Mutations in a minibinder against a bacterial coiled coil domain-containing protein

The target was a coiled coil domain-containing protein from a Gammaproteobacteria bacterium.

Target sequence: MTDDRLEDLIDSLKTQRDELRVQMHPAKAEIRDEWEEIEKKWAHAEARFEEIRDQTRETADDVRQAAHVVAEELNEAFLRIRDRL

Starting binder sequence: HRERERERERERRRESRRERFFIFYRLFEELKRLIERHPGASVEEIRRAFERLAAESGVPPEVAAPLFELFYDVLSLSR

The predicted pose of the binder on its target:
Amino acid sequence: MTDDRLEDLIDSLKTQRDELRVQMHPAKAEIRDEWEEIEKKWAHAEARFEEIRDQTRETADDVRQAAHVVAEELNEAFLRIRDRL
Amino acid sequence: HRERERERERERRRESRRERFFIFYRLFEELKRLIERHPGASVEEIRRAFERLAAESGVPPEVAAPLFELFYDVLSLSR
């Protein structure tokens, strides 16, 4: 019942977050401020993704689709930041 | 025969997940708009509006509630 696409996306986001953290040091303050807000959203989402991982019922599938929506939104936000660096 | 039935069932599940993804994505965007348009609204006011939108999309309250919790948690952090 595990959605492998969601897990792959989450793993990709973890890697991107780590890469972006390093790149923020020389970035302009405006970009660093925007990244800080996105990283807060990621931290909350990551905690929820961990809670969702163990669910196997039909209701859990709906929550997993909601998590996928959030993960896609974060992915777009990470890409937007990366493109501005 | 049984393998074909399993394959058709897996395909129906994928289509159902894709359909739910689109519905939930629309609800996520609607919630984002609710928050933006009502900066002084309480969490409960936004929740009620979201649950109404979810019901209009065929999402029952027992599903809408956990959707709201995840979506609102993420969307409200920058306020």

All structures and outcomes described here came from computed predictions, not from measurements of binding.

The first variant, L70D+F71I, was predicted to bind far more weakly than the starting design, which remained the running best. In binder helix 3, L70 had rested against target R48, A66, A67 and V70, and F71 against target A66, V69 and V70. The variant could not be placed reliably on the target. Burying a carboxylate on this largely nonpolar surface was probably costly, but that effect could not be separated from the loss of the aromatic ring.

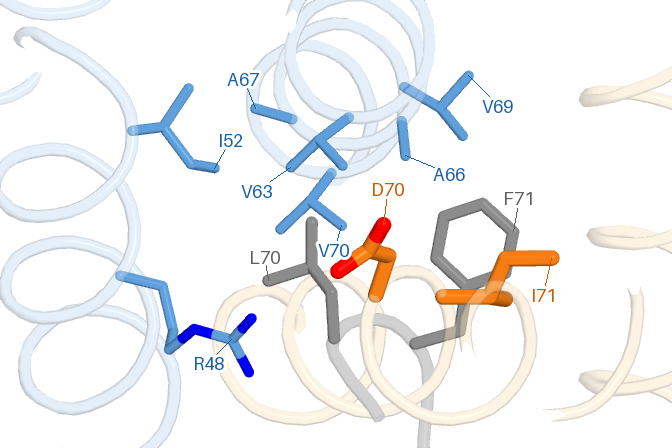
L70D+F71I laid onto the earlier pose near target R48, A66 and V70, with old side chains in gray, new ones in orange and target residues in blue. Throughout, dashed lines are the polar contacts of just the one model drawn; the description keeps to bonds found in a majority of the models.

Y25K, in binder helix 1, left predicted binding about the same and was not kept. Lysine touched target V69 as tyrosine had, presumably through its methylene groups, although a hydrogen bond between binder D73 and target H44 disappeared.

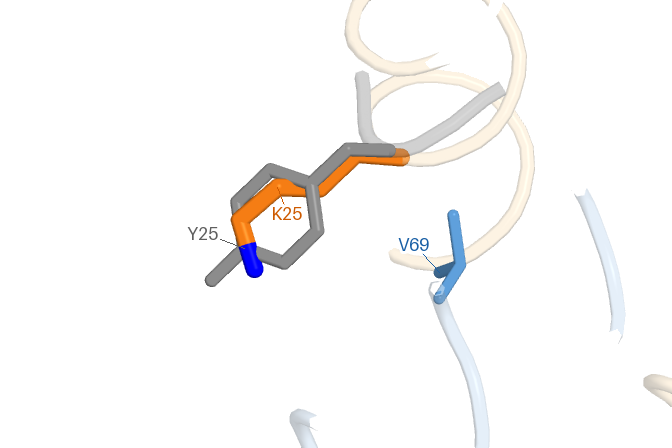
Y25K beside target V69.

F24E was computed to be unfavorable. The helix 1 phenylalanine had lain across target D62, Q65 and A66. Glutamate still touched Q65 and hydrogen-bonded to the A66 backbone, but it brought a negative charge close to D62. Repulsion and the loss of the ring probably outweighed the new bond.

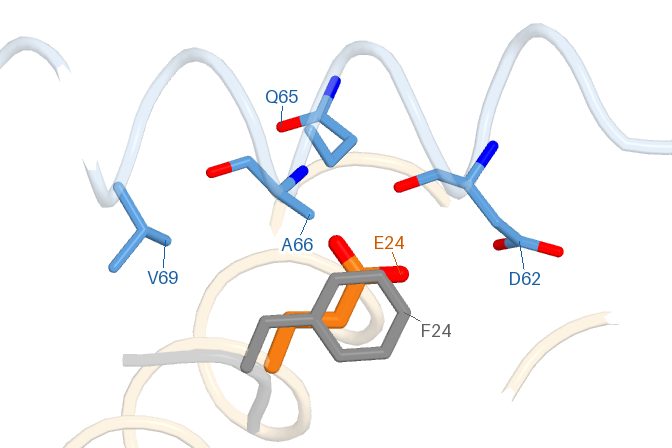
F24E with target D62, Q65 and A66.

The E69P variant was predicted to bind more tightly and became the running best. In helix 3, glutamate had only grazed target R48, whereas proline settled against it. Binder L67 also reached target V63, while the binder's K32 salt bridge to target E73 and its D73 hydrogen bond to target H44 were lost. Proline usually strains a helix, but here the closer packing apparently compensated.

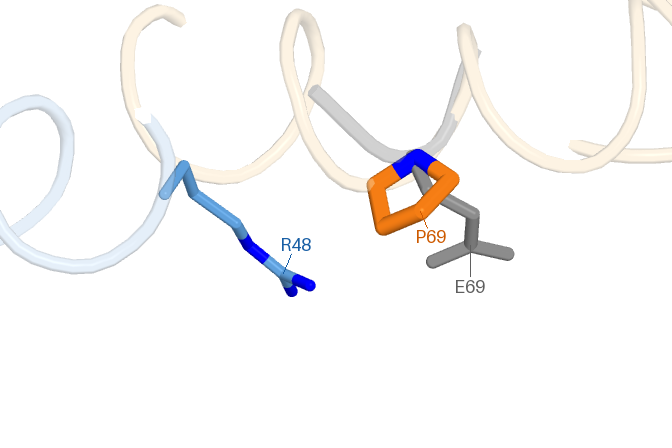
E69P next to target R48.

L77V was computed to be favorable and was carried forward. In the loop after helix 3, valine met the same target residues as leucine: K40, K41 and H44. Binder K32 and D73 regained their bonds to target E73 and H44, while binder P69 left target R48 and binder S78 lost a hydrogen bond to target K41. The smaller side chain may have let this end of the binder seat better.

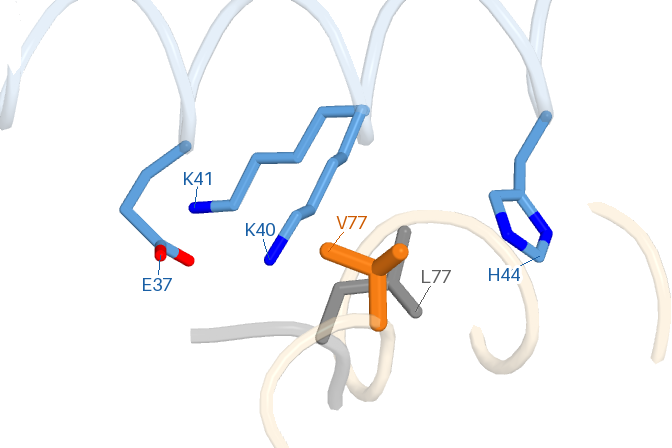
L77V among target K40, K41 and H44.

With F21Y+I23R, both in helix 1, the binder was predicted to bind more tightly, and the pair entered the running best. Tyrosine kept the ring's contacts with target H68 and V69 but not E72, and position 23 had no lasting target contact before or after. Binder E62 and V63 now touched target T59 and binder P69 returned to target R48, although the hydrogen bond to target H44 was lost again. The contacts at the mutated sites did not explain the gain, and neither mutation was tested alone.

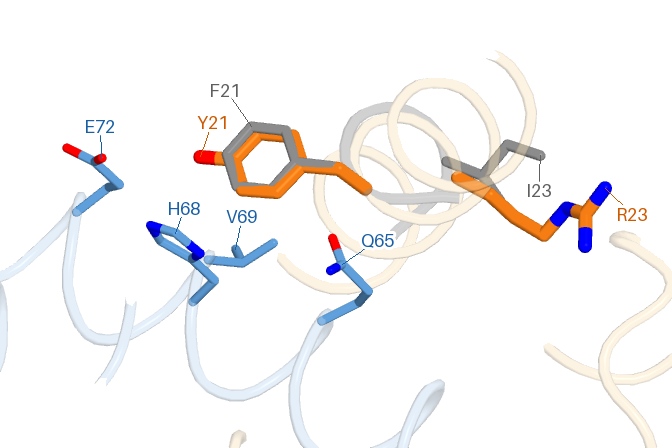
F21Y+I23R with target H68, V69 and E72.

R20S+V63I was predicted to bind more weakly and was dropped. Binder R20, in helix 1, had formed a salt bridge with target D62; serine offered a hydrogen bond instead and touched target Q65. In helix 3, isoleucine kept the valine's contact with target T59 but not D62, and binder E62 and P66 came away from target T59 and V63. Either the lost charge pair or the looser packing could have been responsible.

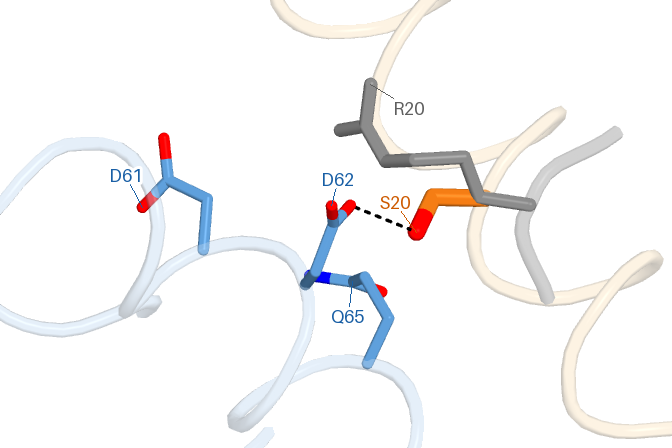
R20S near target D61, D62 and Q65.

Y21S+E29L+F71Y+S78H was computed to be strongly unfavorable. Serine at binder position 21 gave up the ring's contacts with target H68 and V69 and only brushed Q65. Leucine at 29 removed a negative charge near target E73 but found no stable partner, nor did histidine in the loop at 78. Tyrosine at 71 still lay against target A66 and V70. The missing ring was the most visible loss, but the penalty could not be assigned to one mutation.

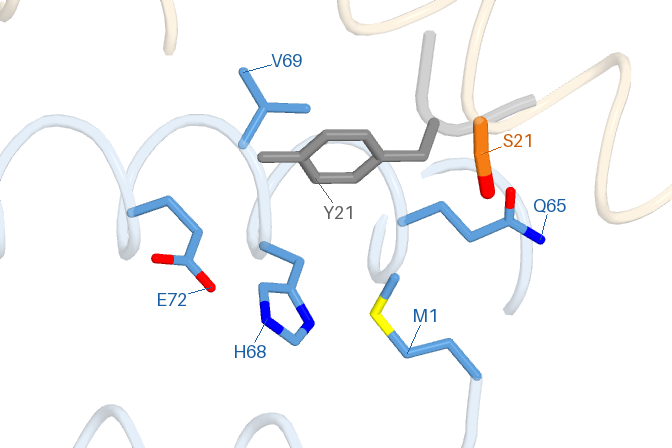
Y21S with target Q65, H68 and V69.

For F24S, the prediction was much weaker binding. Of target D62, Q65 and A66, which the ring had covered, serine reached only A66, and binder E62 and V63 withdrew from target T59. New salt bridges from binder R20 and R23 to target D61 and D62 did not make up the difference. Together with F24E, this suggested that the site needed a large nonpolar side chain.

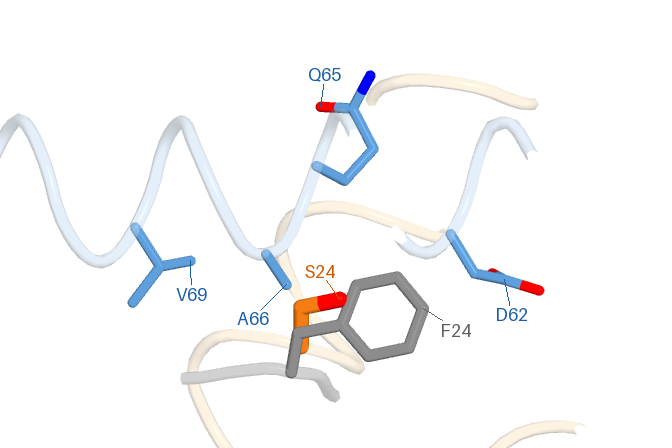
F24S facing target D62, Q65 and A66.

The F71M+S78Q variant was predicted to bind far more weakly. Methionine scarcely reached target A66 and V70, on which phenylalanine had rested, and binder P66 and L70 lost contact with target V63 and A66, respectively. Glutamine at 78 leaned on target E37 and hydrogen-bonded to K41. These gains at the edge of the interface seemed too small to offset looser packing at its center.

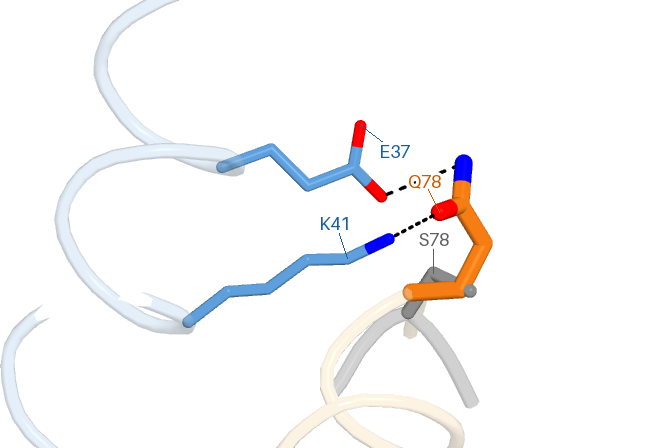
S78Q beside target E37 and K41.

F71V alone was computed to be highly unfavorable. Valine made no persistent contact with the target, probably being too short to reach A66 and V70. The surrounding contacts rearranged: binder F28 gained target A66 and lost E73, while binder E62 and P66 separated from target T59 and V63.

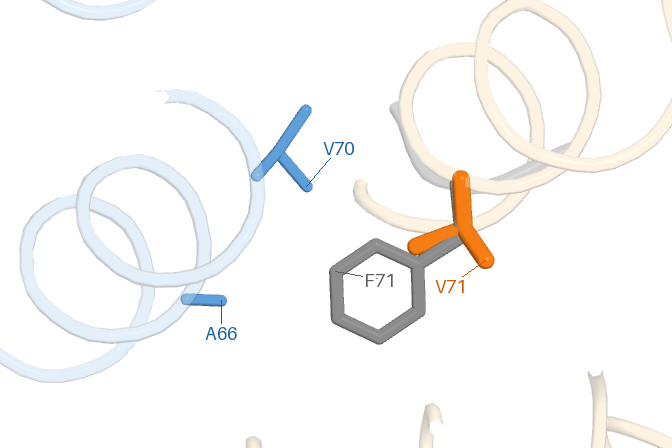
F71V with target A66 and V70.

Y25E made little difference to predicted binding, so the running best stood. Glutamate maintained the contact with target V69 despite sitting near the like charge of target E73, while binder V63 and P69 lost contact with target T59 and R48. Since lysine had also been tolerated, position 25 appeared to depend on neither a ring nor a particular charge.

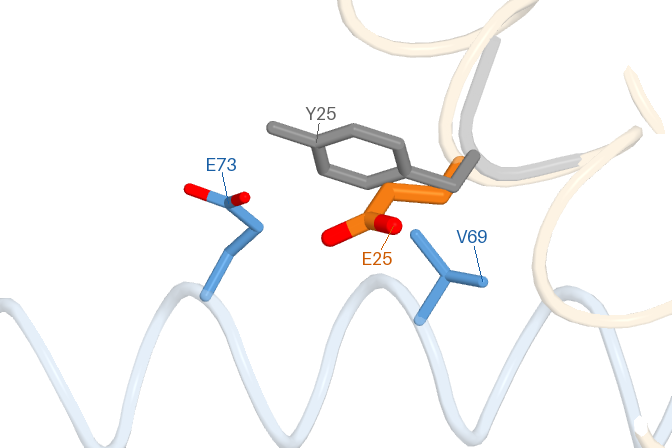
Y25E near target V69 and E73.

E29P was predicted to bind much more weakly. Proline removed the negative charge near target E73 but made no lasting contact itself, and binder E62, V63 and P66 lost contacts with target T59 and V63. Proline lacks a backbone amide hydrogen, so it may have distorted helix 1 at this point and disturbed the seating of helix 3.

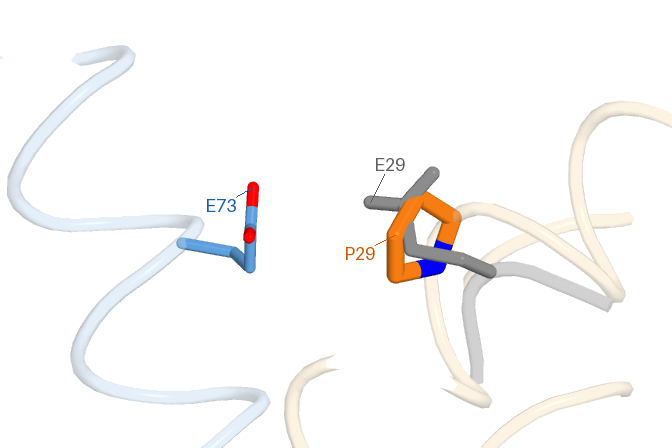
E29P and target E73.

On its own, F71Y was computed to be strongly unfavorable. Tyrosine touched target A66 and V70 just as phenylalanine had, and binder R20 gained a salt bridge to target D61, so the contacts did not explain the result. One possibility was that the added hydroxyl was buried without a hydrogen-bonding partner. This mutation may also have contributed to the outcome of the earlier variant that contained it.

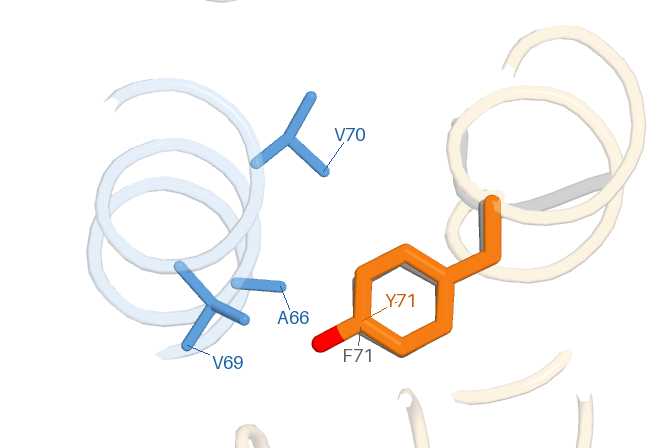
F71Y against target A66, V69 and V70.

Y21F+V74A was predicted to bind far more weakly. Phenylalanine at 21 retained target H68 and V69 and added E72. In helix 3, V74 had spanned target K41, A45 and V70, whereas alanine reached only V70; binder V77 also lost target K40. The contacts pointed toward the shortened side chain at 74, although the variant also reversed part of an earlier favorable pair.

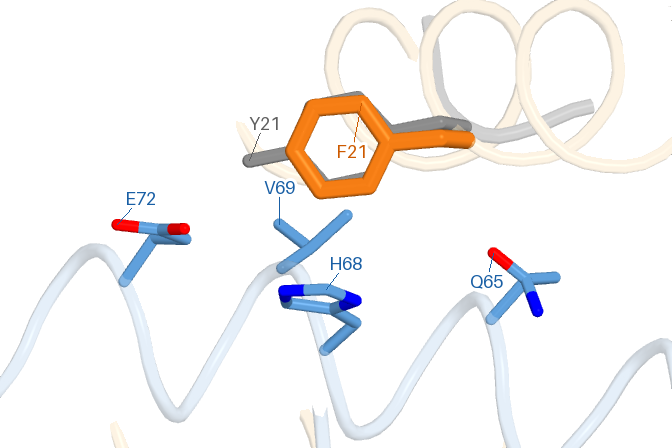
Y21F alongside target H68, V69 and E72.

R12E+R20A+L67V+D73P was computed to be favorable and became the running best. In helix 1, position 12 had no stable target contact in either form, and alanine at 20 exchanged the salt bridge with target D62 for contact with Q65. In helix 3, valine at 67 kept target A66 but lost V63, and proline at 73 kept target H44 but gave up a salt bridge with R48. Binder R17 newly reached target M1, while binder P69 drew back from target R48. No single mutation could be credited, but these salt bridges were evidently dispensable in this combination.

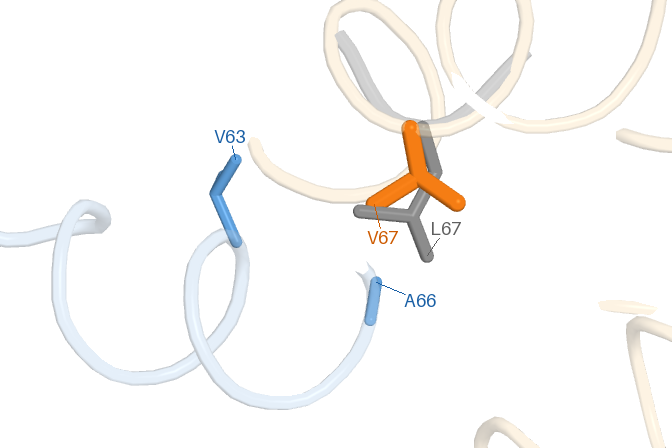
L67V near target V63 and A66.

Predicted binding was essentially unchanged by E62K, which was not adopted. The helix 3 lysine stayed against target T59 and formed a salt bridge with target E58. Elsewhere, gains such as binder L70 reaching target F49 came with losses such as binder F28 leaving target V70. These shifts may have cancelled, and salt bridges exposed to water often add little.

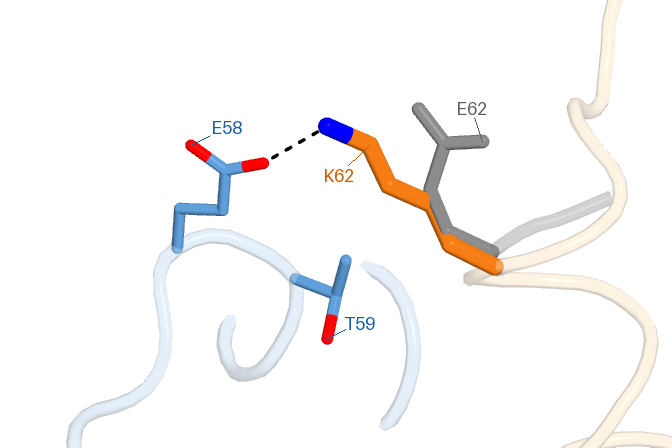
E62K with target E58 and T59.

The R17T+F24L+L70F+V77A variant was predicted to bind much more weakly. The binder shifted on the target, and the new residues at 17, 24 and 77 made no lasting contact, giving up target M1 and T2, the D62, Q65 and A66 patch, and K40 and K41, respectively. Phenylalanine at 70 met target W42 instead of the leucine's site around A66, A67 and V70. The ring may have been too bulky for that site, although the other mutations could also have released the original pose.

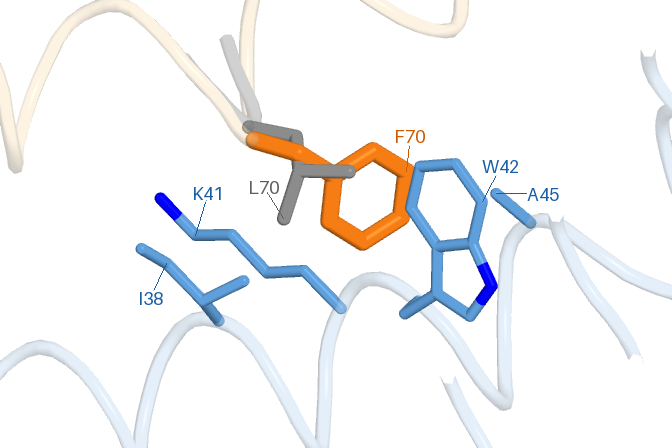
L70F near target K41, W42 and A45, with the old binder laid onto the new pose.

Y21I+P69Y+L70N+V74Q was computed to be highly unfavorable. No reliable pose emerged, so the new contacts were unknown. Binder Y21 had covered target H68, V69 and E72, and P69 had only skimmed target R48. Binder L70 and V74 had packed around target A66, V70 and A45, and polar amides probably suited that nonpolar surface poorly, though their effect was not isolated.

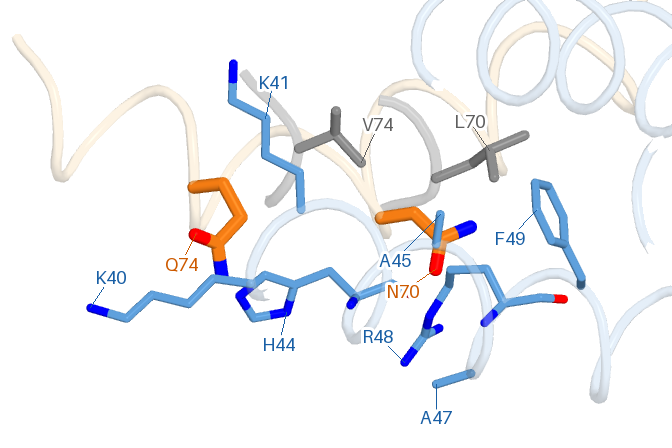
L70N+V74Q laid onto the earlier pose near target K41, H44, A45 and R48.

The best design overall carried R12E+R20A+F21Y+I23R+L67V+E69P+D73P+L77V. It was predicted to bind far more tightly than the starting design, and its interface was modelled with confidence.

Final binder sequence: HREREREREREERRESRREAYFRFYRLFEELKRLIERHPGASVEEIRRAFERLAAESGVPPEVAAPVFPLFYPVLSVSR

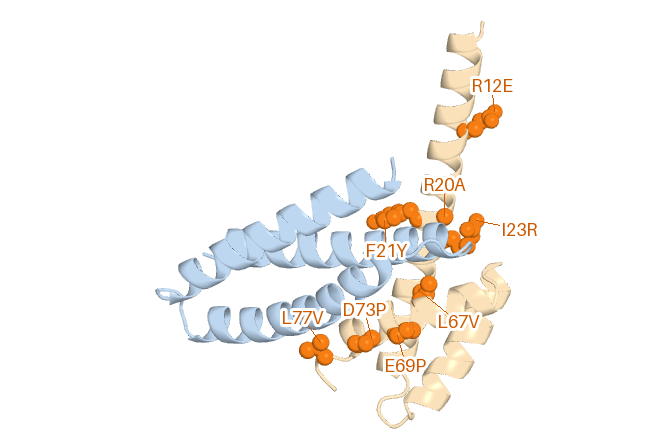
The whole final complex, with the target in pale blue, the binder in pale orange and side chains that differ from the start as orange spheres.

Overall, the predictions favored a binder that covered the target's nonpolar helical surface around A66, V69 and V70 with closely fitting hydrophobic side chains. Single mutations gave the clearest support to phenylalanine at binder positions 24 and 71: glutamate and serine were unfavorable at 24, as were valine and even tyrosine at 71. Combined mutations suggested, less directly, an aromatic ring at 21 against target H68 and V69, leucine at 70, and valine at 74 against target K41 and A45. Toward the edge, valine was preferred to leucine at 77 and proline to glutamate at 69, while position 25 accepted either charge and extra salt bridges brought no clear benefit. The predictions argued against shrinking the central side chains, making them polar, or placing proline at position 29 of helix 1.